# Fitting a nanobody to a DUF4871 domain-containing protein

Target, from unclassified Bacillaceae: MNIKWTSISLLFILAVSLLYGCSGEESWKPSETFTHDHLTLYGVEGTFGMVKVNGEADEPAFPVGQGRQYDLFFLGDSKEFGGATYTMMATHQGTEEAVQLYEGEIANNRSGAKLFLDEAGLWKISVTVDERPFASFIVEVDEK

Starting nanobody: EVQLVESGGGLVQAGGSLRLSCVASGINVNLDYAAWYRQPPGNERDWVATILGNVIYYADSVKGRFTVSRDNAKNTLYLQMNSLEPEDTATYYCWDLDDRIWGQGTLVTVSS

Structure prediction before any mutation:
């Protein structure tokens, strides 16, 4: 009985399917924080940073289901942001829909945002300045 | 190891249309957060469009004429360019925001 070809084909198909399956879902991890002026910031070092400035000391940096205030830092040596508008968007892991978290104006390379994230887990935050791409990074939203 | 490859450029008459593609290759790369730029001959790169998942922004000069779409299964970003004008002549680049990498570009020439 000659079954060699069918067995080889099945193994090849299974191996190819496993390789595709492994790349079917993106593996996200929280982006590294960085230090700026003695603050630990979430963002992209040298480009953008944010830090929660209210809430309880023992809560997560990004608590689920609670509005929190964040200070925003627009970084860069040769950029001038005065009068520009930023927009913060976020995408929850496993979805394609970006939702707007906040928007505002930049003054003195700073701004502020009040954020509300209603799902726990990993979120990719993106920032645009005058609609141009500026920064993206991943944070973990946790329950208290 | 991550690469972006644009294609679909060429010579087209004013009023014509072209569809550009940007294919991302490499492990764990996608084009959910991306942009299109163009560089006219002898000039700086100009912003064309920003893509943030389902949200798309366009430069005023192309709004209404250019449309971005995406095929996530093929890891491909598209730029549909209609009603082309000679001022649209440029090398078109896609840019990936997450990894901050550029493609090699594809030349579009619009003749009058």
């Amino acid at each position: 009985m000659n079954i060699k070809w069918t067995s080889i084909s099945l193994l090849f198909i299974l191996a190819v399917s496993l390789l595709y399956g492994c790349s079917g879902e993106e593996s996200w991890k929280p982006s590294e924080t960085f230090t700026h002026d003695h603050l630990t910031l979430y963002g992209v070092e040298g480009t953008f940073g944010m830090v929660k400035v209210n809430g309880e000391a023992d809560e997560p940096a990004f608590p689920v289901g609670q509005g929190r205030q964040y200070d925003l830092f627009f970084l860069g040596d040769s950029k001038e942001f005065g009068g520009a508008t930023y927009t913060m968007m976020a995408t929850h892991q496993g979805t394609e829909e970006a939702v707007q978290l906040y928007e505002g104006e930049i003054a003195n390379n700073r701004s502020g945002a009040k954020l509300f994230l209603d799902e726990a887990g990993l979120w990719k935050i993106s920032v645009t300045v005058d609609e141009r791409p500026f920064a993206s990074f991943i944070v973990e939203v946790d329950e208290k | 190891e991550v690469q972006l490859v644009e294609s679909g450029g060429g010579l087209v008459q004013a009023g014509g249309s072209l569809r550009l593609s940007c294919v991302a290759s490499g492990i764990n790369v996608n084009l959910d957060y991306a942009a299109w730029y163009r560089q006219p001959p002898g000039n700086e790169r100009d912003w064309v469009a920003t893509i943030l998942g389902n949200v798309i922004y366009y430069a005023d000069s192309v709004k209404g004429r250019f449309t971005v779409s995406r095929d996530n299964a093929k890891n491909t970003l598209y730029l549909q360019m209609n009603s082309l004008e000679p001022e649209d002549t440029a090398t078109y680049y896609c840019w990936d925001l997450d990894d901050r990498i550029w493609g090699q570009g594809t030349l579009v020439t619009v003749s009058s």

The site is a patch of target strands, including T91, K124, S126 and P133, bordered by loops bearing E26, E96 and E131. Numbering is sequential along each chain, and all edits are to the binder. Every structure and outcome here comes from computation, with no experimental test.

## CDR1 and CDR3

Trial 1. Is the N28L, L97D variant predicted to be a poorer binder than the starting design?

Result: Yes, far poorer. Originally, N28 in CDR1 grazes target E26, and L97 in CDR3 rests against target P133, A135 and S136. The variant cannot be placed reliably, leaving the cause unclear.

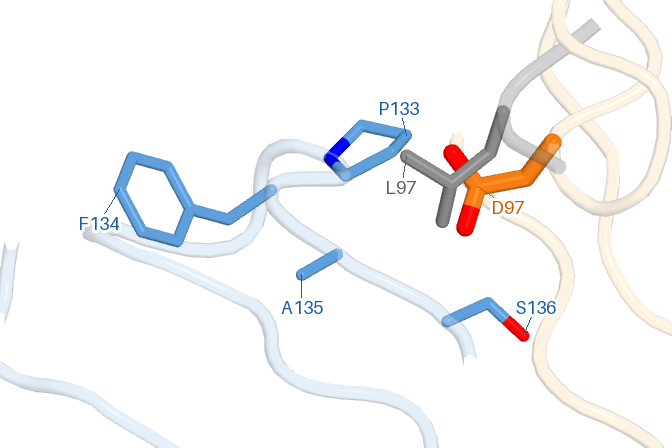
L97D near target P133, A135 and S136, with the old side chain gray, the new one orange and target residues blue. In every panel, a dashed line is a polar contact in that particular model; a bond that most other predictions lack is treated as absent in the text.

Trial 2. Does pairing N30Y with L97D compromise predicted binding relative to the starting design?

Result: No, it is a large improvement, and both edits stay. Y30 gives up the hydrogen bond from N30 to target E26. D97 still touches target P133 and A135 and adds hydrogen bonds to the backbone and side chain of S136, plausibly suiting a carboxylate. Binder Y33 also rearranges its contacts. Neither edit earns sole credit, but this success casts suspicion on N28L.

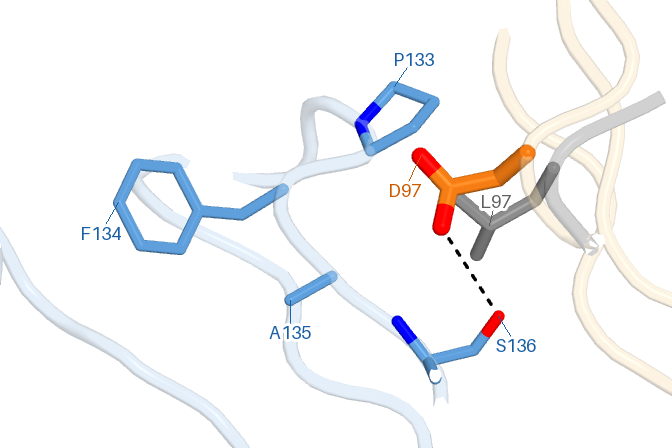
L97D beside target P133, A135 and S136.

Trial 3. Is the N28Q, Y30L variant predicted to improve on the best design so far?

Result: No, it is a large step backward. N28 only brushes target S27, and Y30, L30 and Q28 all lack lasting contacts. The binder repositions, but the contacts do not explain the loss.

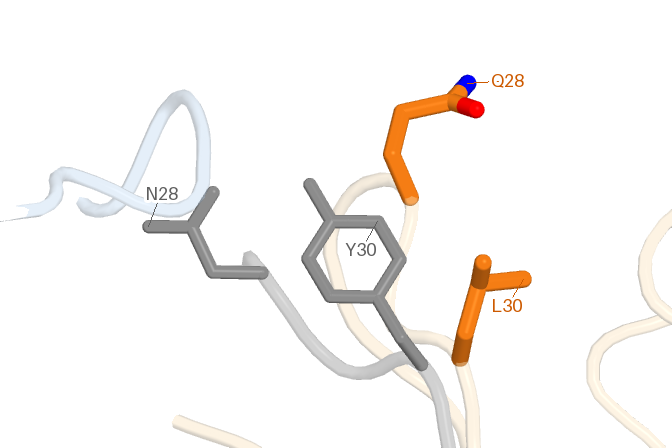
N28Q and Y30L, with the old binder laid onto the new pose and no target residue close enough to draw.

## CDR2 and the edges of the site

Trial 4. Are T50W and D98S together favourable or unfavourable for predicted binding?

Result: Strongly unfavourable, with no reliable pose. T50 in CDR2 touches target P133 and hydrogen-bonds to the E131 backbone, while D98 in CDR3 forms a salt bridge with target K124. Tryptophan may crowd its niche and serine lacks the charge, so either could be responsible.

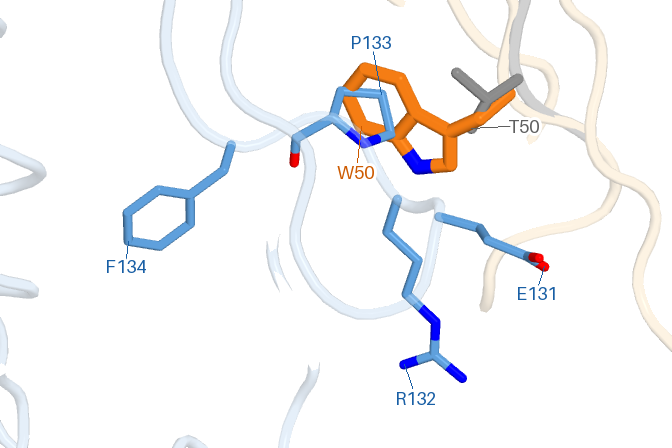
T50W near target E131, R132 and P133, with the variant laid onto the earlier pose.

Trial 5. Is the Y57W variant expected to bind worse?

Result: Yes, far worse. Y57 in CDR2 lies against target E131. The larger tryptophan keeps that contact and also reaches target T128, so the contacts alone do not account for the decline.

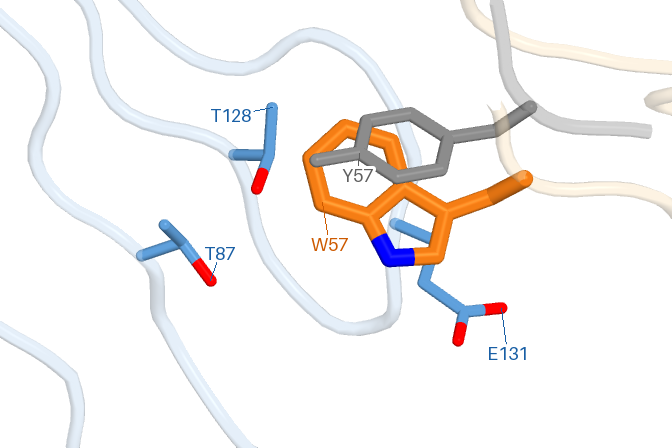
Y57W beside target T128 and E131.

Trial 6. Do N28Y and Y58W give the target a stronger predicted partner than the best design so far?

Result: No, a much weaker one. N28 and CDR2's Y58 merely skim target S27 and E131, respectively. With both enlarged, no dependable pose emerges, and their effects cannot be separated.

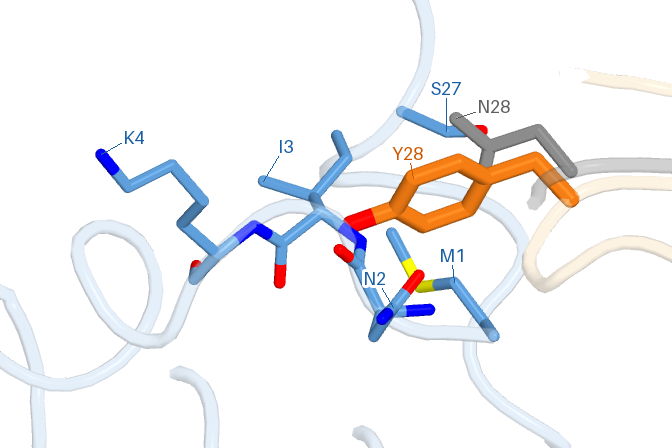
N28Y near target S27 and M1 through K4, with the variant laid onto the earlier pose.

Trial 7. Is the N28G, D97L variant predicted to be a poorer binder?

Result: Yes, far poorer, and its placement is uncertain. Leucine cannot reproduce the side-chain hydrogen bonding of D97 with target S136, but the loss of N28 may matter too.

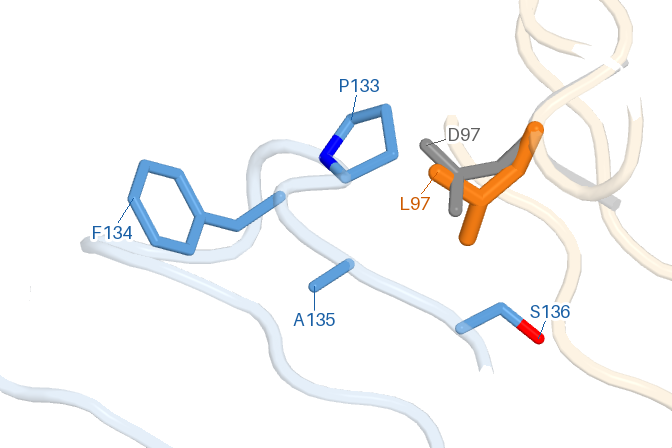
D97L near target P133, A135 and S136.

Trial 8. Does N28G alone compromise predicted binding?

Result: Yes, severely, again without a reliable pose. Light contact with target S27 hardly explains this. Since every variant replacing N28 fares badly, the asparagine may help shape CDR1, though only glycine is tested alone.

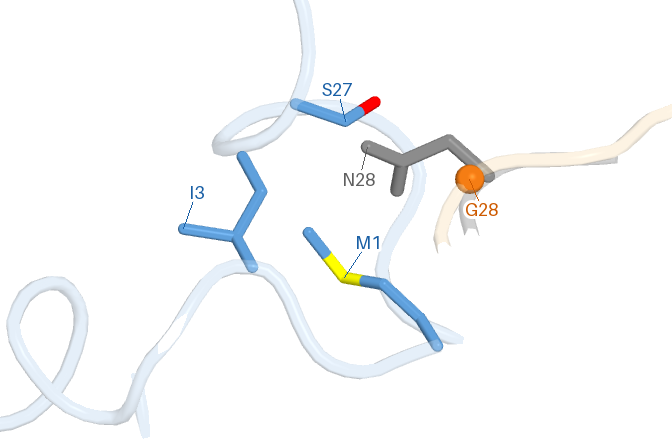
N28G near target M1, I3 and S27, with the variant laid onto the earlier pose.

## CDR1 and the strand face

Trial 9. Is Y33L predicted to improve on the best design so far?

Result: Yes, and it is carried forward. Y33 touches target S126, T128, P133 and S136 and hydrogen-bonds to the V127 and F134 backbone. Leucine keeps only S126 and P133, but the binder shifts: its Y30 meets target W28, D32 meets target K124, and L52 meets target T87. A smaller side chain may let its neighbours settle closer.

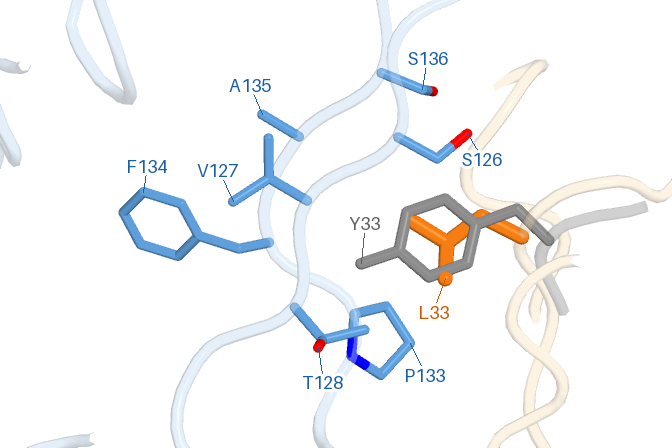
Y33L near target S126, T128 and P133, with the old binder laid onto the new pose.

Trial 10. Are V29T and D99H together favourable or unfavourable for predicted binding?

Result: Favourable, and both stay. V29 has no lasting contact, whereas T29 touches target W28, which binder Y30 leaves for target E96. Neither D99 nor H99 in CDR3 holds a contact here. Shedding a negative charge may help at this acid-bordered site, but neither edit is isolated.

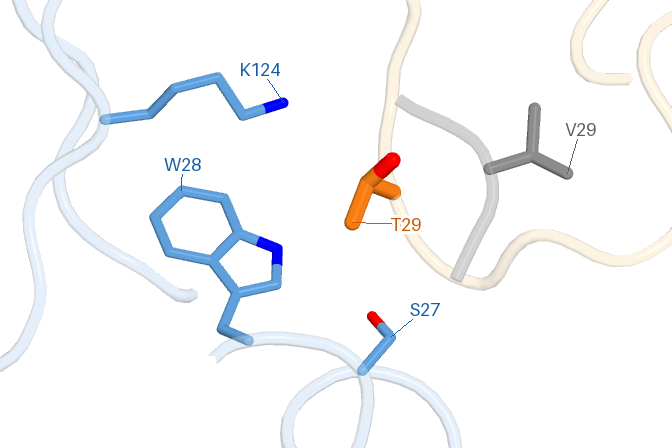
V29T near target S27, W28 and K124.

Trial 11. Is the D32P variant expected to bind worse?

Result: No, better, and it is kept. D32 touches target T91 and forms a salt bridge with K124, while proline simply rests against K124. Binder Y30 now reaches target T91 and L33 reaches target T128, although T29 leaves target W28. Proline may stiffen CDR1 in a useful shape, outweighing the lost charge pair.

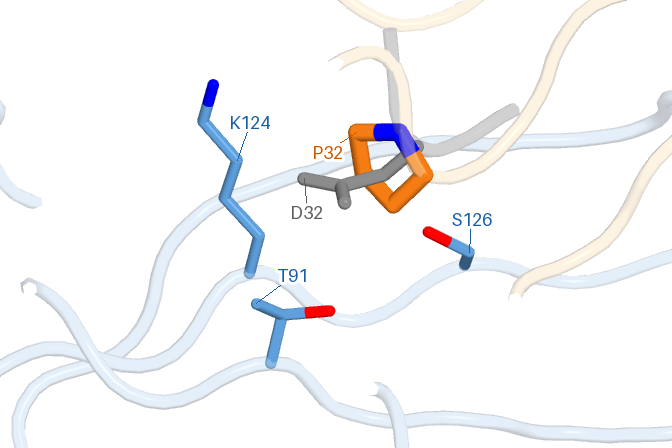
D32P beside target T91, K124 and S126.

Trial 12. Does L33Y give the target a stronger predicted partner?

Result: No, a much weaker one. L33 sits against target S126, T128 and P133. Tyrosine turns toward target T91 and K124 and hydrogen-bonds to them, while binder L52 loses target T87 and S126, and D97 loses its bond to the target S136 backbone. As in trial 9, the ring seems to cost its neighbours their fit.

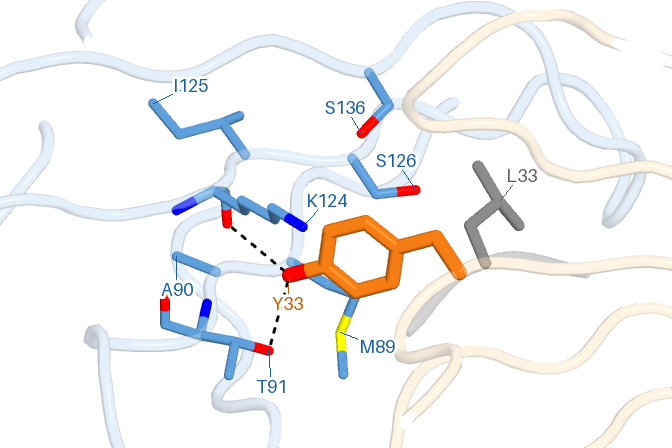
L33Y beside target T91, K124 and S126.

## The loops flanking the strands

Trial 13. Is the D97L variant predicted to be a poorer binder than the best design so far?

Result: Yes, far poorer. Leucine spreads along target P133 through S136 but lacks the aspartate's hydrogen bonds to S136, and binder Y30, L33 and L52 each lose contact with part of the site. This isolated edit suggests that polar anchoring matters more here than nonpolar coverage.

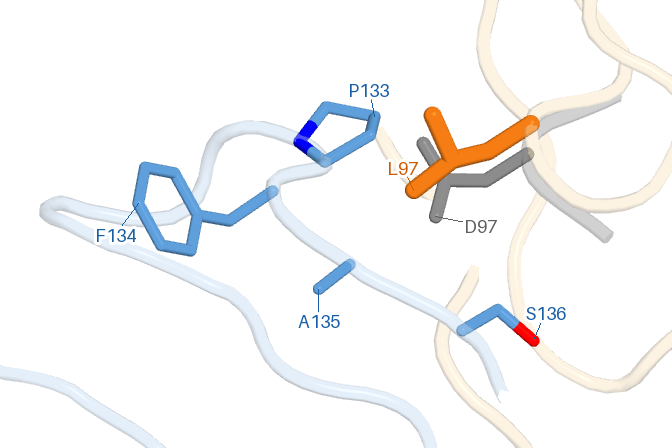
D97L beside target P133, F134, A135 and S136.

Trial 14. Does L52Y compromise predicted binding?

Result: Yes, severely. L52 in CDR2 nestles among target T87, M89, S126 and T128. Tyrosine keeps these partners and adds hydrogen bonds to the target backbone, but the binder moves and its Y30 leaves target T91. The ring may be too bulky for the earlier fit.

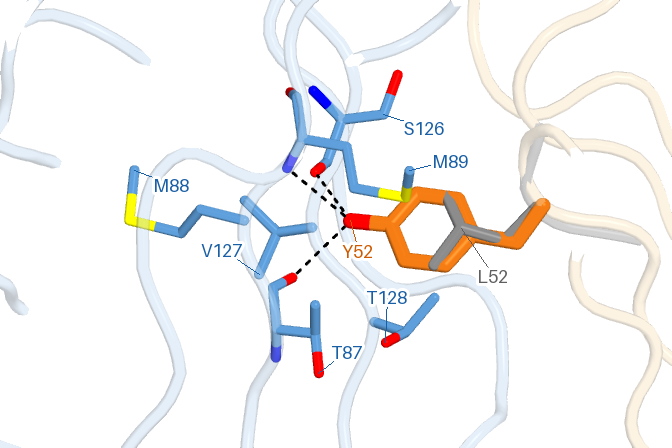
L52Y among target T87, M89, S126 and T128, with the old binder laid onto the new pose.

Trial 15. Is R100I predicted to improve on the best design so far?

Result: No, it is a large step backward. R100 in CDR3 only grazes target F134, and isoleucine holds no contact. The binder shifts, separating its L33, L52 and D97 from target T128, S126 and P133, respectively. Arginine may support the loop or supply useful positive charge.

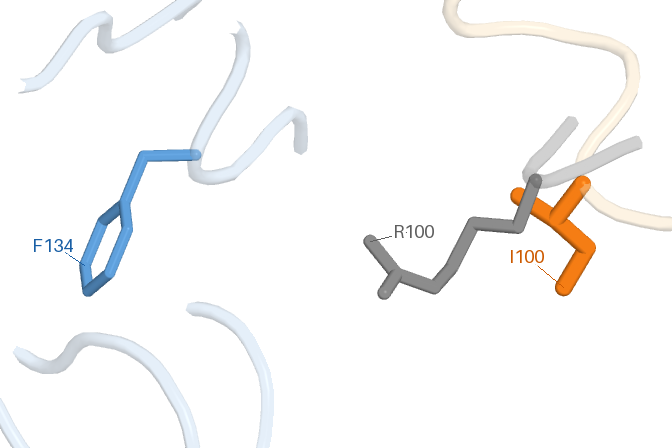
R100I near target F134.

Trial 16. Are I27N and G53E together favourable or unfavourable for predicted binding?

Result: Unfavourable. I27 in CDR1 leans on target E26, a contact asparagine loses. In CDR2, G53 just skims target A98, whereas glutamate presses on M89 and A98 and hydrogen-bonds to T91. Binder L33 loses target T128. The new contacts apparently fail to compensate, and neither edit can be singled out.

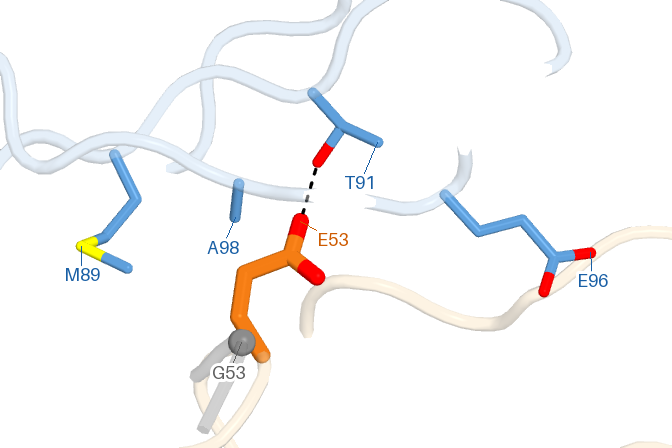
G53E near target M89, T91, E96 and A98.

## What the target wants

The best design overall comes from trial 11. It carries V29T, N30Y, D32P, Y33L, L97D and D99H, and is predicted to bind far better than the start.

Final nanobody: EVQLVESGGGLVQAGGSLRLSCVASGINTYLPLAAWYRQPPGNERDWVATILGNVIYYADSVKGRFTVSRDNAKNTLYLQMNSLEPEDTATYYCWDDDHRIWGQGTLVTVSS

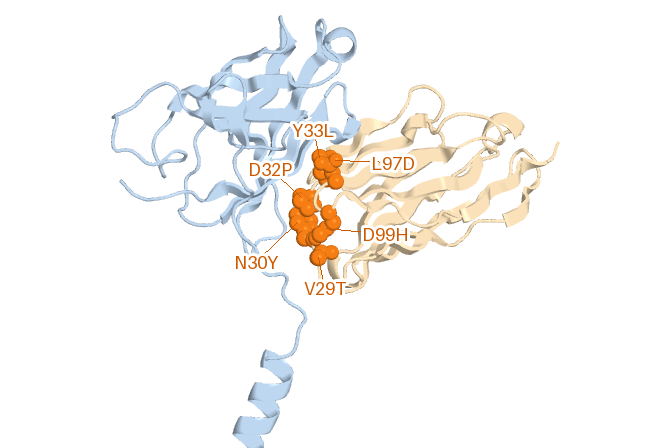
The whole final complex, with the target pale blue, the binder pale orange and side chains that differ from the start as orange spheres.

The predictions favor compact nonpolar binder side chains over the target strands: L33 against S126, T128 and P133, L52 against T87 and M89, and P32 beside K124. Binder A35, T50 and W95 also surround target P133, while W47 and Y57 cover target E131.

Polar contacts complete the fit, with the clearest support for binder D97 bonding to target S136. In the final model, binder D98 pairs with target K124, and H99 hydrogen-bonds to target E26, though their individual value is untested.

The predictions also favor keeping binder N28 and R100 despite their light contacts. They disfavor tyrosine at 33 or 52, tryptophan at 57 and leucine at 97, all of which add some contacts yet weaken modelled binding.